# Editing a nanobody against a Cyclobacteriaceae lipocalin

The surface this nanobody covers combines the edge of a β-strand with a neighboring loop, and mixes acidic side chains with exposed hydrophobic ones. It belongs to an apolipoprotein D and lipocalin family protein from Cyclobacteriaceae, and the sequence may represent just one domain.

Target: MKKILFVVLLALPILTACKEDEKPDEEAFIFGQWNLQCEGNCIQIYKFEGGKLYEDNMRSFREAPIIVYKTTPMDSRYWALGQELEDSFPKDYLMPRGLQFIACSNCVEEGGYYLAFEREAEIIWWQVGRIPELWPEEIRPFMEKMIETMRQFPPQQ

Starting nanobody: QVQLQESGGGLVQAGSSLRLACAATGSVSSISQMGWYRQAPGKQRGMVAIITNGGRTYYADSVKGRFTISRDNAKNTVYLQMNSLKPEDTATYYCHALRLDEDSPPGVYKRYWGQGTQVTVSS

Structure prediction before any mutation:
């Protein structure tokens, strides 16, 4: 059952809790980077949720999975890029492996890339190191796409 | 496996204070952080304040200096002291907890939400 037609059923909200072309759950796709040896804004993390992109509202990364986001989305011209990036996420490789740190022998001293899915009932996250030669080949196309995508975004501050 | 119960909401005038409480029960031993989110009609749910099991705190910019989060570890309860309330603080406030899922492969945290308590600030 699709979203309720306005003409057919105004009072249907109670009835729609259980059926349909339903998304598995509301989830946000999180991606970006942080740097530890920088001045000014040391974090560039984005949330793709509900078809919209949101920027972080922080100056530095402290610890996963704590990210604060702006409540106003980015310009709508960027939203499709978030969807394209999520669609390319290497789920078959990353979800079953359970690695929080990938090619990331010392992200604390270098910074790194942050990836996550945030759902109503769970959060799963990964940190990826900044040395591309060490990336598993299974994630390399995605990592390259993510970096190029982020270059298209406006600078924060 | 974790249940969260909020209390302390209400209707107050601008400039007033309120204190929210959230008690956690169930599998509480591996809760890694607790906090508060809020949602006003037509807006996304957003973080208000978080406290980690190590005692570090994080705040949304809109509440810094007015709100204080604290935790009573013996009671597994977090509090949100809200001072100098503004009409913009009107929202449903949700308690939130993250628990490390030791039975799942790595980097998975289970999220738990309270049912929400309404805070309404009139001018």
């Amino acid at each position: 059952m699709k979203k309720i037609l306005f003409v057919v059923l105004l009072a249907l909200p109670i009835l729609t809790a259980c059926k349909e072309d339903e998304k598995p759950d509301e989830e946000a796709f999180i991606f970006g980077q942080w740097n530890l040896q920088c001045e000014g804004n040391c974090i560039q993390i984005y949330k793709f949720e509900g078809g919209k992109l949101y920027e972080d509202n922080m100056r530095s990364f402290r610890e996963a999975p704590i990210i604060v986001y702006k409540t106003t989305p980015m310009d709508s011209r960027y939203w499709a890029l978030g969807q394209e990036l999520e669609d390319s996420f290497p789920k078959d490789y990353l979800m079953p492996r359970g690695l929080q740190f990938i090619a990331c022998s010392n992200c604390v001293e270098e910074g790194g890339y942050y990836l996550a899915f945030e759902r109503e009932a769970e959060i799963i996250w990964w940190q990826v190191g900044r040395i591309p030669e060490l990336w598993p080949e299974e994630i390399r196309p995605f990592m390259e796409k993510m970096i190029e995508t982020m270059r298209q975004f406006p600078p924060q501050q | 496996q974790v249940q969260l119960q909020e209390s302390g909401g209400g209707l107050v005038q601008a400039g007033s204070s309120l204190r929210l409480a959230c008690a956690a029960t169930g599998s509480v031993s591996s809760i890694s952080q607790m906090g508060w989110y809020r949602q006003a009609p037509g807006k996304q749910r957003g973080m208000v304040a978080i406290i980690t099991n190590g005692g570090r705190t994080y705040y949304a910019d809109s509440v810094k200096g007015r709100f204080t989060i604290s935790r009573d570890n013996a009671k597994n309860t977090v509090y949100l002291q809200m001072n100098s309330l503004k009409p913009e603080d009107t929202a449903t406030y949700y308690c939130h907890a993250l628990r490390l899922d030791e039975d799942s492969p790595p980097g998975v945290y289970k999220r738990y939400w309270g049912q929400g308590t309404q805070v309404t600030v009139s001018s």

The structures here are modelled, so every effect on binding is a prediction rather than a measurement. Numbering runs sequentially along each chain, not by an antibody scheme.

At the start, the binder's CDR3 pairs backbone to backbone with target Ala121, Ile123 and Trp125. CDR1 and CDR2 rest against the loop carrying target Arg62 and Ile66, while framework Arg45 and Trp113 meet target Glu120. Each mutant is compared with the parent sequence, meaning the best design so far.

## 1. Gly107Gln

Gly107Gln, in CDR3, strengthens the modelled interaction. Glycine offers only a backbone hydrogen bond to target Trp125. Glutamine keeps that bond, packs against target Gly98, Gln100, Ile124 and Trp125, and hydrogen-bonds to the backbone of Leu99. A neutral polar side chain appears to fill unused space here. The edit joins the parent sequence.

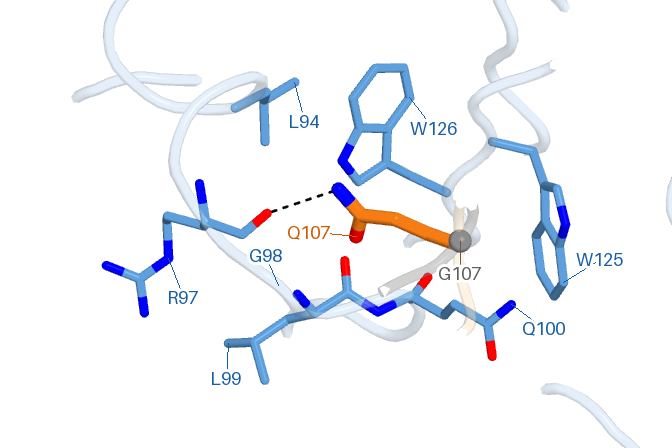
Gly107Gln near target Leu99, Gln100 and Trp125, with the old residue gray, the new one orange and the target blue. Each close-up shows one of several predicted models, with close polar atoms joined by dashes; only those that persist from model to model count as bonds in the text.

## 2. Lys110Pro

With Lys110Pro in CDR3, the mutant ranks far worse. Lysine forms a salt bridge with target Glu122, whereas the proline mutant has no reliable pose. Proline removes the charge and restricts the backbone within the paired stretch, and either could be responsible. Lysine stays.

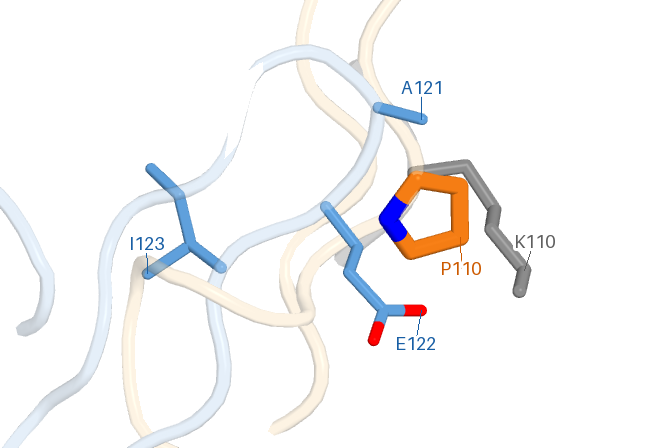
Lys110Pro laid onto the parent's pose, beside target Ala121, Glu122 and Ile123.

## 3. Tyr109Leu

The CDR3 edit Tyr109Leu makes the modelled interaction much weaker. Tyrosine packs against target Pro65 and Trp125, linking loop and strand. Leucine keeps the backbone bond to target Ile123 but leans on Leu99 instead. The binder shifts, and its Gln33 loses target Ile66. A broad ring probably spans this gap better than a branched aliphatic group, and tyrosine is retained.

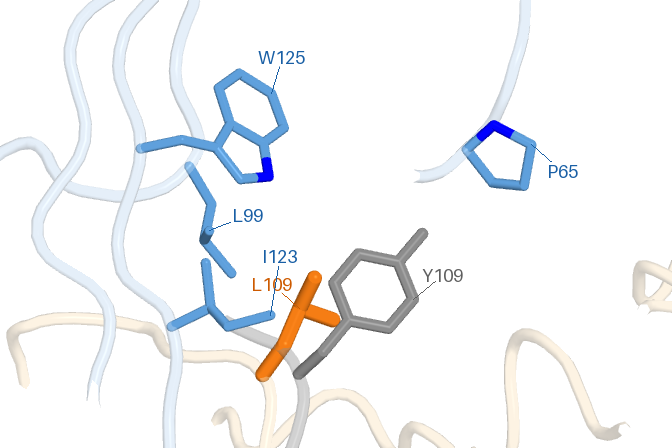
Tyr109Leu among target Pro65, Leu99, Ile123 and Trp125.

## 4. Arg111Asn

Arg111Asn, also in CDR3, ranks far worse and is discarded. Arginine lies along target residues Glu120 through Ile123, pairs with the Ala121 backbone and hydrogen-bonds to the Arg119 backbone. With asparagine, no trustworthy placement emerges. The shorter, neutral side chain likely cannot replace arginine's reach over this acidic turn.

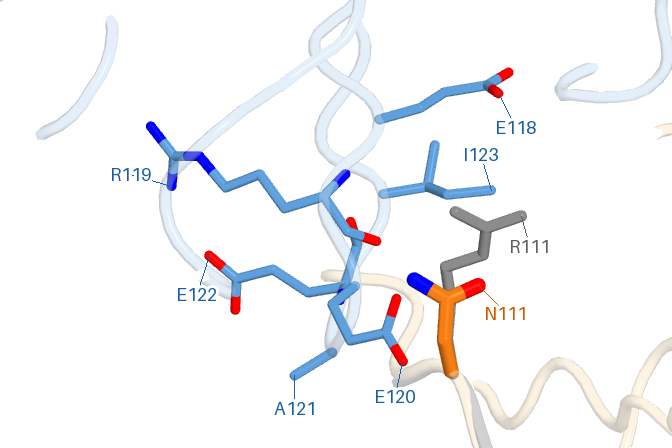
Arg111Asn superimposed on the parent's pose, with target Glu118 through Ile123.

## 5. Tyr58Thr

The modelled interaction gets weaker with Tyr58Thr in CDR2. In the parent, the tyrosine hydrogen-bonds to target Glu63 and covers Ile66 and Val68. Threonine only grazes target Arg62, and seems too small to shield that hydrophobic patch. The parent sequence is unchanged.

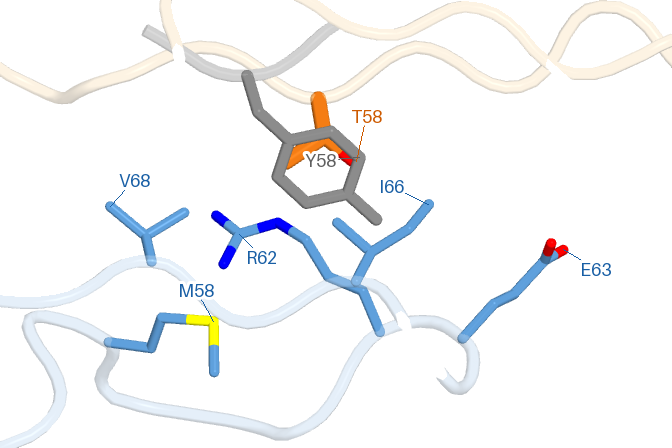
Binder edit Tyr58Thr facing target Arg62, Glu63, Ile66 and Val68.

## 6. Gln33Val

Gln33Val, in CDR1, ranks better and is carried forward. Both residues pack against target Ile66, and elsewhere binder Gln107 loses its hydrogen bond to target Leu99, so the contacts alone do not explain the gain. Plausibly, a compact nonpolar group suits isoleucine better than a flexible amide does.

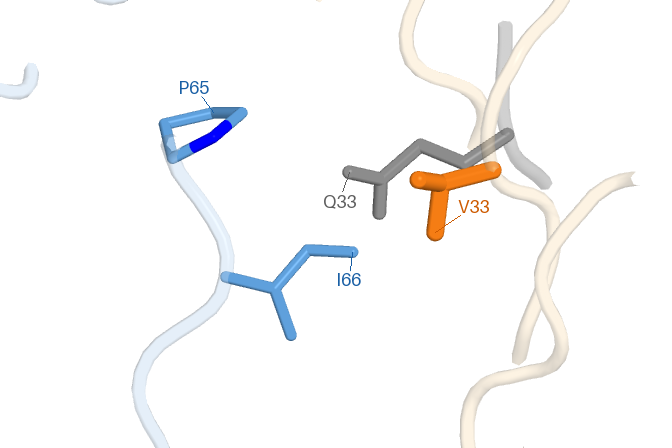
Gln33Val next to target Pro65 and Ile66.

## 7. Arg56Ile

Arg56Ile in CDR2 weakens the modelled interaction. Arginine packs against target Arg62, despite their like charges, and forms a salt bridge with Glu63. Isoleucine keeps the packing but drops both charge interactions. In this setting the salt bridge seems to outweigh the repulsion, and arginine remains.

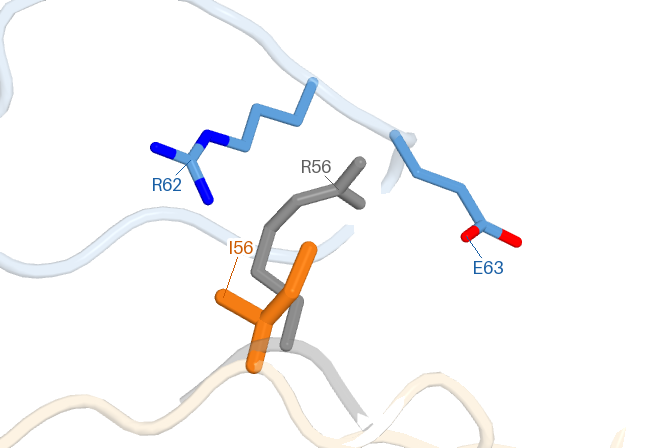
Arg56Ile opposite target Arg62 and Glu63.

## 8. Tyr109His

The Tyr109His mutant ranks far worse and is set aside. Histidine preserves tyrosine's packing on target Pro65 and Trp125 and its backbone bond to Ile123, even adding a hydrogen bond to Trp125. However, the pose moves and binder Arg56 loses its salt bridge to target Glu63. The local contacts do not account for so large a drop, though a smaller, more polar ring may seat the binder differently.

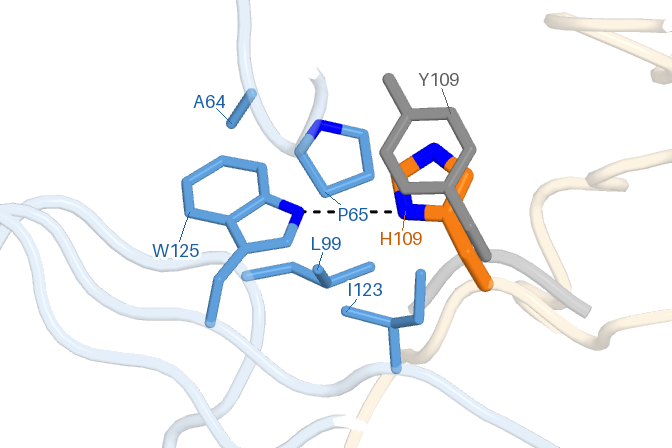
Tyr109His with target Pro65, Ile123 and Trp125.

## 9. Tyr58Asn

Tyr58Asn leaves the modelled interaction much weaker. The binder's tyrosine now covers target Met58, Ile66 and Val68, of which asparagine reaches only Val68. Binder Arg56 also stops packing on target Arg62, although Gln107 gains a backbone bond to target Trp125. As with threonine, a small polar residue appears to leave the patch poorly covered. Tyrosine is kept.

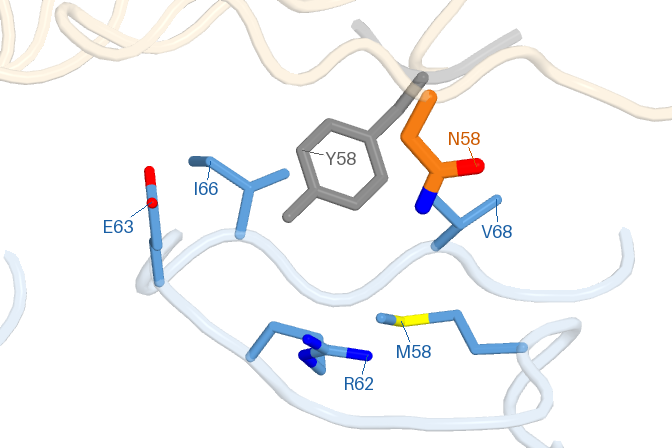
Binder edit Tyr58Asn beside target Met58, Ile66 and Val68.

## 10. Gln107Glu

Gln107Glu ranks far worse, so glutamine stays. In this parent it packs against target Gln100, while the glutamate mutant cannot be placed with confidence. The two side chains are nearly the same shape, which points to charge: a carboxylate may be costly to bury against an already acidic target.

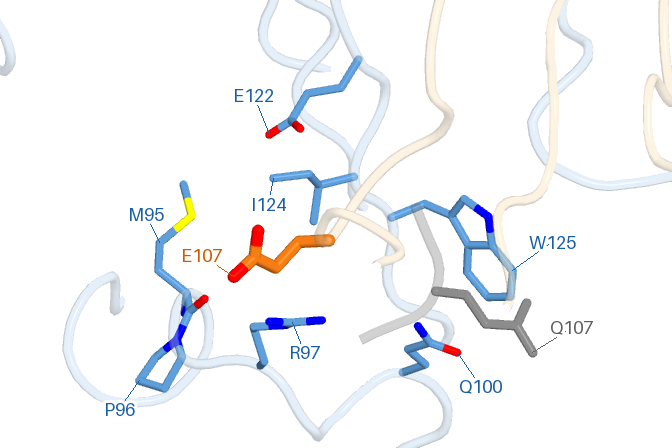
Gln107Glu overlaid on the parent's pose, near target Gln100, Glu122, Ile124 and Trp125.

## 11. Ser32Tyr + Asn53Asp + Arg56Ile + Gln107Asn

Together, Ser32Tyr + Asn53Asp + Arg56Ile + Gln107Asn make the modelled interaction stronger, and all four enter the parent sequence. In CDR1, Ser32 has no lasting contact, but Tyr32 hydrogen-bonds to target Glu63 and packs on Glu63 and Ile66. CDR2 position 53 has no stable contact before or after. Ile56 still rests on target Arg62, without the repulsion or the Glu63 salt bridge.

Where Gln107 touches just target Gln100, Asn107 packs on Gly98, Leu99 and Gln100 and makes two hydrogen bonds to the Trp125 backbone. Binder Pro105 also gains target Gly98. No single edit can take the credit. Since Arg56Ile ranks worse alone, Tyr32 may be compensating by taking over Glu63.

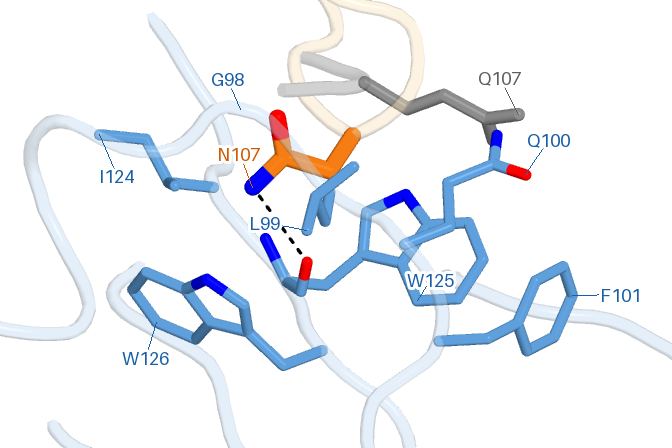
Gln107Asn among target Gly98, Leu99, Gln100 and Trp125.

## 12. Pro106Gly

Pro106Gly in CDR3 ranks far worse. Proline packs on target Gln100 and hydrogen-bonds to it through the backbone, whereas glycine only brushes Gln100 and Trp125. The binder repositions, picking up contacts through Gln44 and Ile50 but pulling Tyr32 off target Glu63 and Ile66. Proline's rigidity probably helps hold the loop in shape, and it is retained.

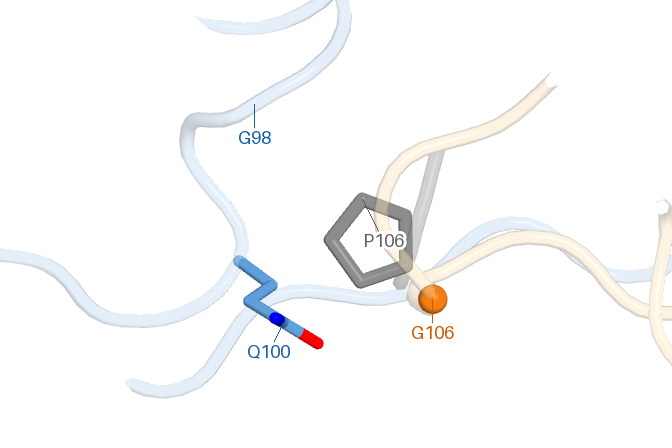
Pro106Gly by target Gly98 and Gln100.

## 13. Lys110Pro

On the present parent, Lys110Pro greatly weakens the modelled interaction and is rejected. The salt bridge to target Glu122 disappears, and proline finds no consistent partner. The pose changes too, costing packing at binder Tyr32, Ile56 and Pro105. The intervening edits do not rescue this substitution, and charge and backbone effects remain inseparable.

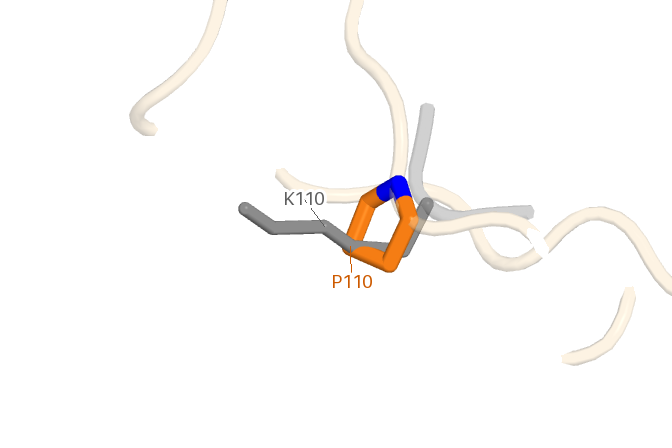
Lys110Pro with the parent binder laid onto the mutant's pose, where no target residue is near enough to draw.

## 14. Val33Arg

Val33Arg ranks far worse, leaving valine in place. Arginine still packs on target Ile66, but binder Tyr32 loses target Glu63 and binder Ile56 loses target Arg62. A long, charged side chain likely disturbs its neighbors, consistent with valine also ranking above glutamine here.

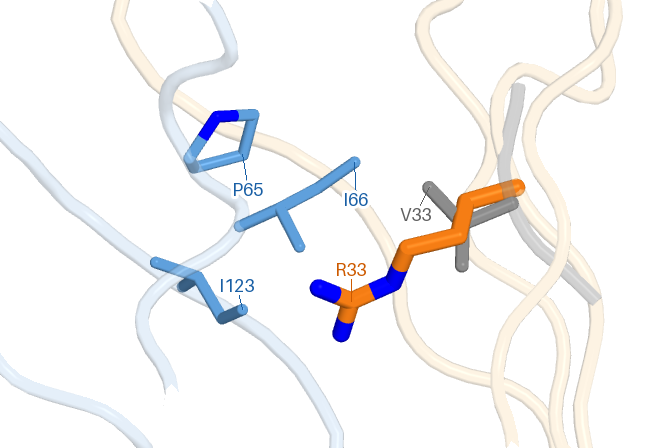
Val33Arg alongside target Pro65, Ile66 and Ile123.

## 15. Val28Thr

With Val28Thr in CDR1, the modelled interaction is essentially unchanged. Neither residue touches the target steadily, so swapping a methyl for a hydroxyl probably matters little. Binder Ile56 loses its packing on target Arg62 without evident cost. The edit is not adopted.

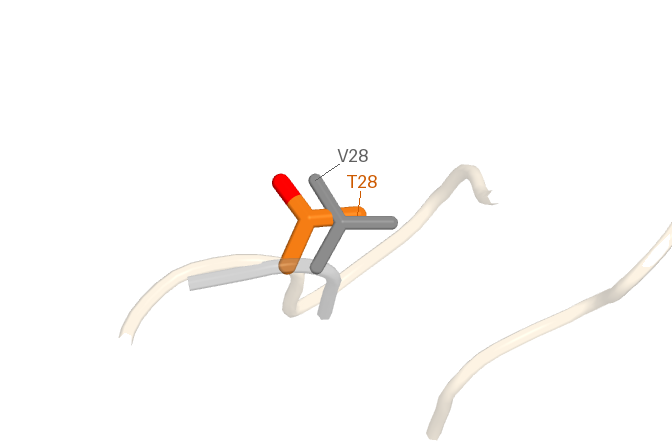
Val28Thr, with no target residue close enough to show.

## 16. Ile56Tyr + Tyr58Asn + Pro105Gly + Tyr109Asn

The combination Ile56Tyr + Tyr58Asn + Pro105Gly + Tyr109Asn ranks far worse, and none of it is kept. In the parent, these binder positions respectively contact target Arg62, the Met58/Ile66/Val68 patch, Gly98, and Pro65, Ile123 and Trp125. The mutant yields no dependable pose. Losing both tyrosines is a plausible cause, given the single edits at 58 and 109, but the four contributions cannot be separated.

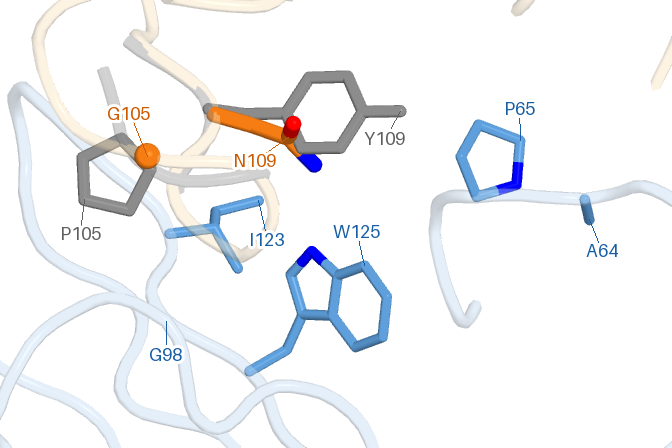
Tyr109Asn and Pro105Gly with target Pro65, Gly98, Ile123 and Trp125.

## 17. Arg111Phe

Arg111Phe produces a much weaker modelled interaction and is dropped. Phenylalanine keeps the packing along target Glu120 through Ile123 and the Ala121 backbone bond, and also touches Glu118. It loses the hydrogen bond to the target's Arg119 backbone, while binder Leu98 and Ile56 lose packing and binder Lys64 comes near like-charged target Arg59. Taken with asparagine, this suggests the site needs both length and a positive, hydrogen-bonding tip.

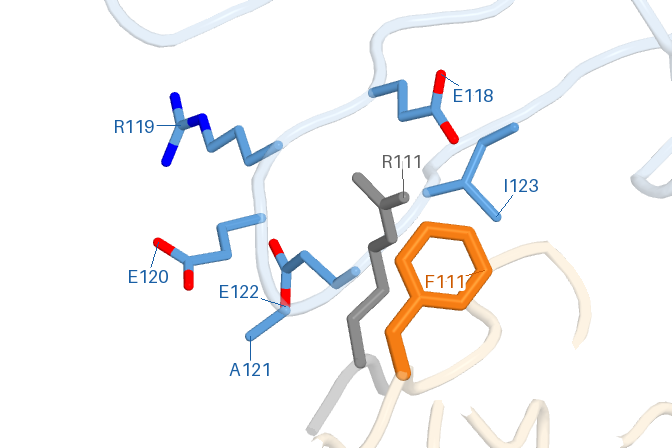
Arg111Phe against target Glu118 through Ile123.

## The best design and what this target wants

The best design is mutant 11, which differs from the start by Ser32Tyr + Gln33Val + Asn53Asp + Arg56Ile + Gly107Asn. It ranks far better than the starting nanobody, and its interface is predicted with confidence.

Final nanobody: QVQLQESGGGLVQAGSSLRLACAATGSVSSIYVMGWYRQAPGKQRGMVAIITDGGITYYADSVKGRFTISRDNAKNTVYLQMNSLKPEDTATYYCHALRLDEDSPPNVYKRYWGQGTQVTVSS

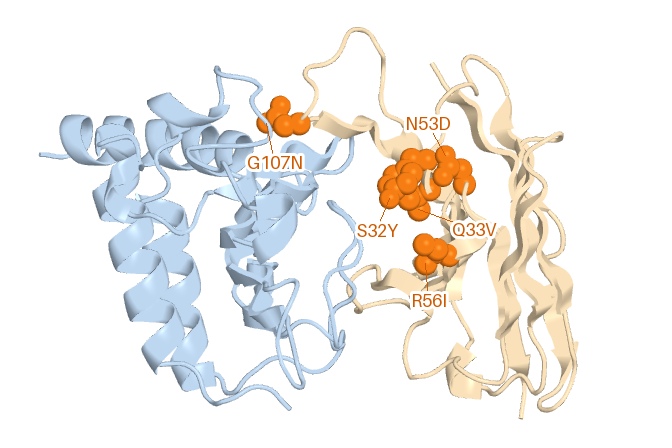
The final complex, with the target pale blue, the binder pale orange and side chains that differ from the start as orange spheres.

The predictions favor a CDR3 that pairs with the target's strand edge through binder positions 107, 109 and 111. They prefer a neutral amide at 107, tyrosine at 109 between target Pro65 and Trp125, lysine at 110 facing target Glu122, and arginine at 111 along the acidic turn. Proline at 106 appears to brace this arrangement. Framework Arg45 and Trp113 engage target Glu120 in both the starting and final designs, but are untested.

Over the loop around target Ile66, the predictions favor tyrosine at binder position 58 and compact, nonpolar valine at 33. Target Glu63 seems to want a partner, whether binder Arg56 or Tyr32, though Tyr32 is supported only as part of a combination.

The changes to avoid, by these predictions, are glutamate at binder position 107, glycine at 106, proline at 110, arginine at 33, smaller residues at 58 or 109, and neutral replacements at 111. Keeping local contacts is not enough: His109 and Phe111 preserve most of theirs and still rank far worse.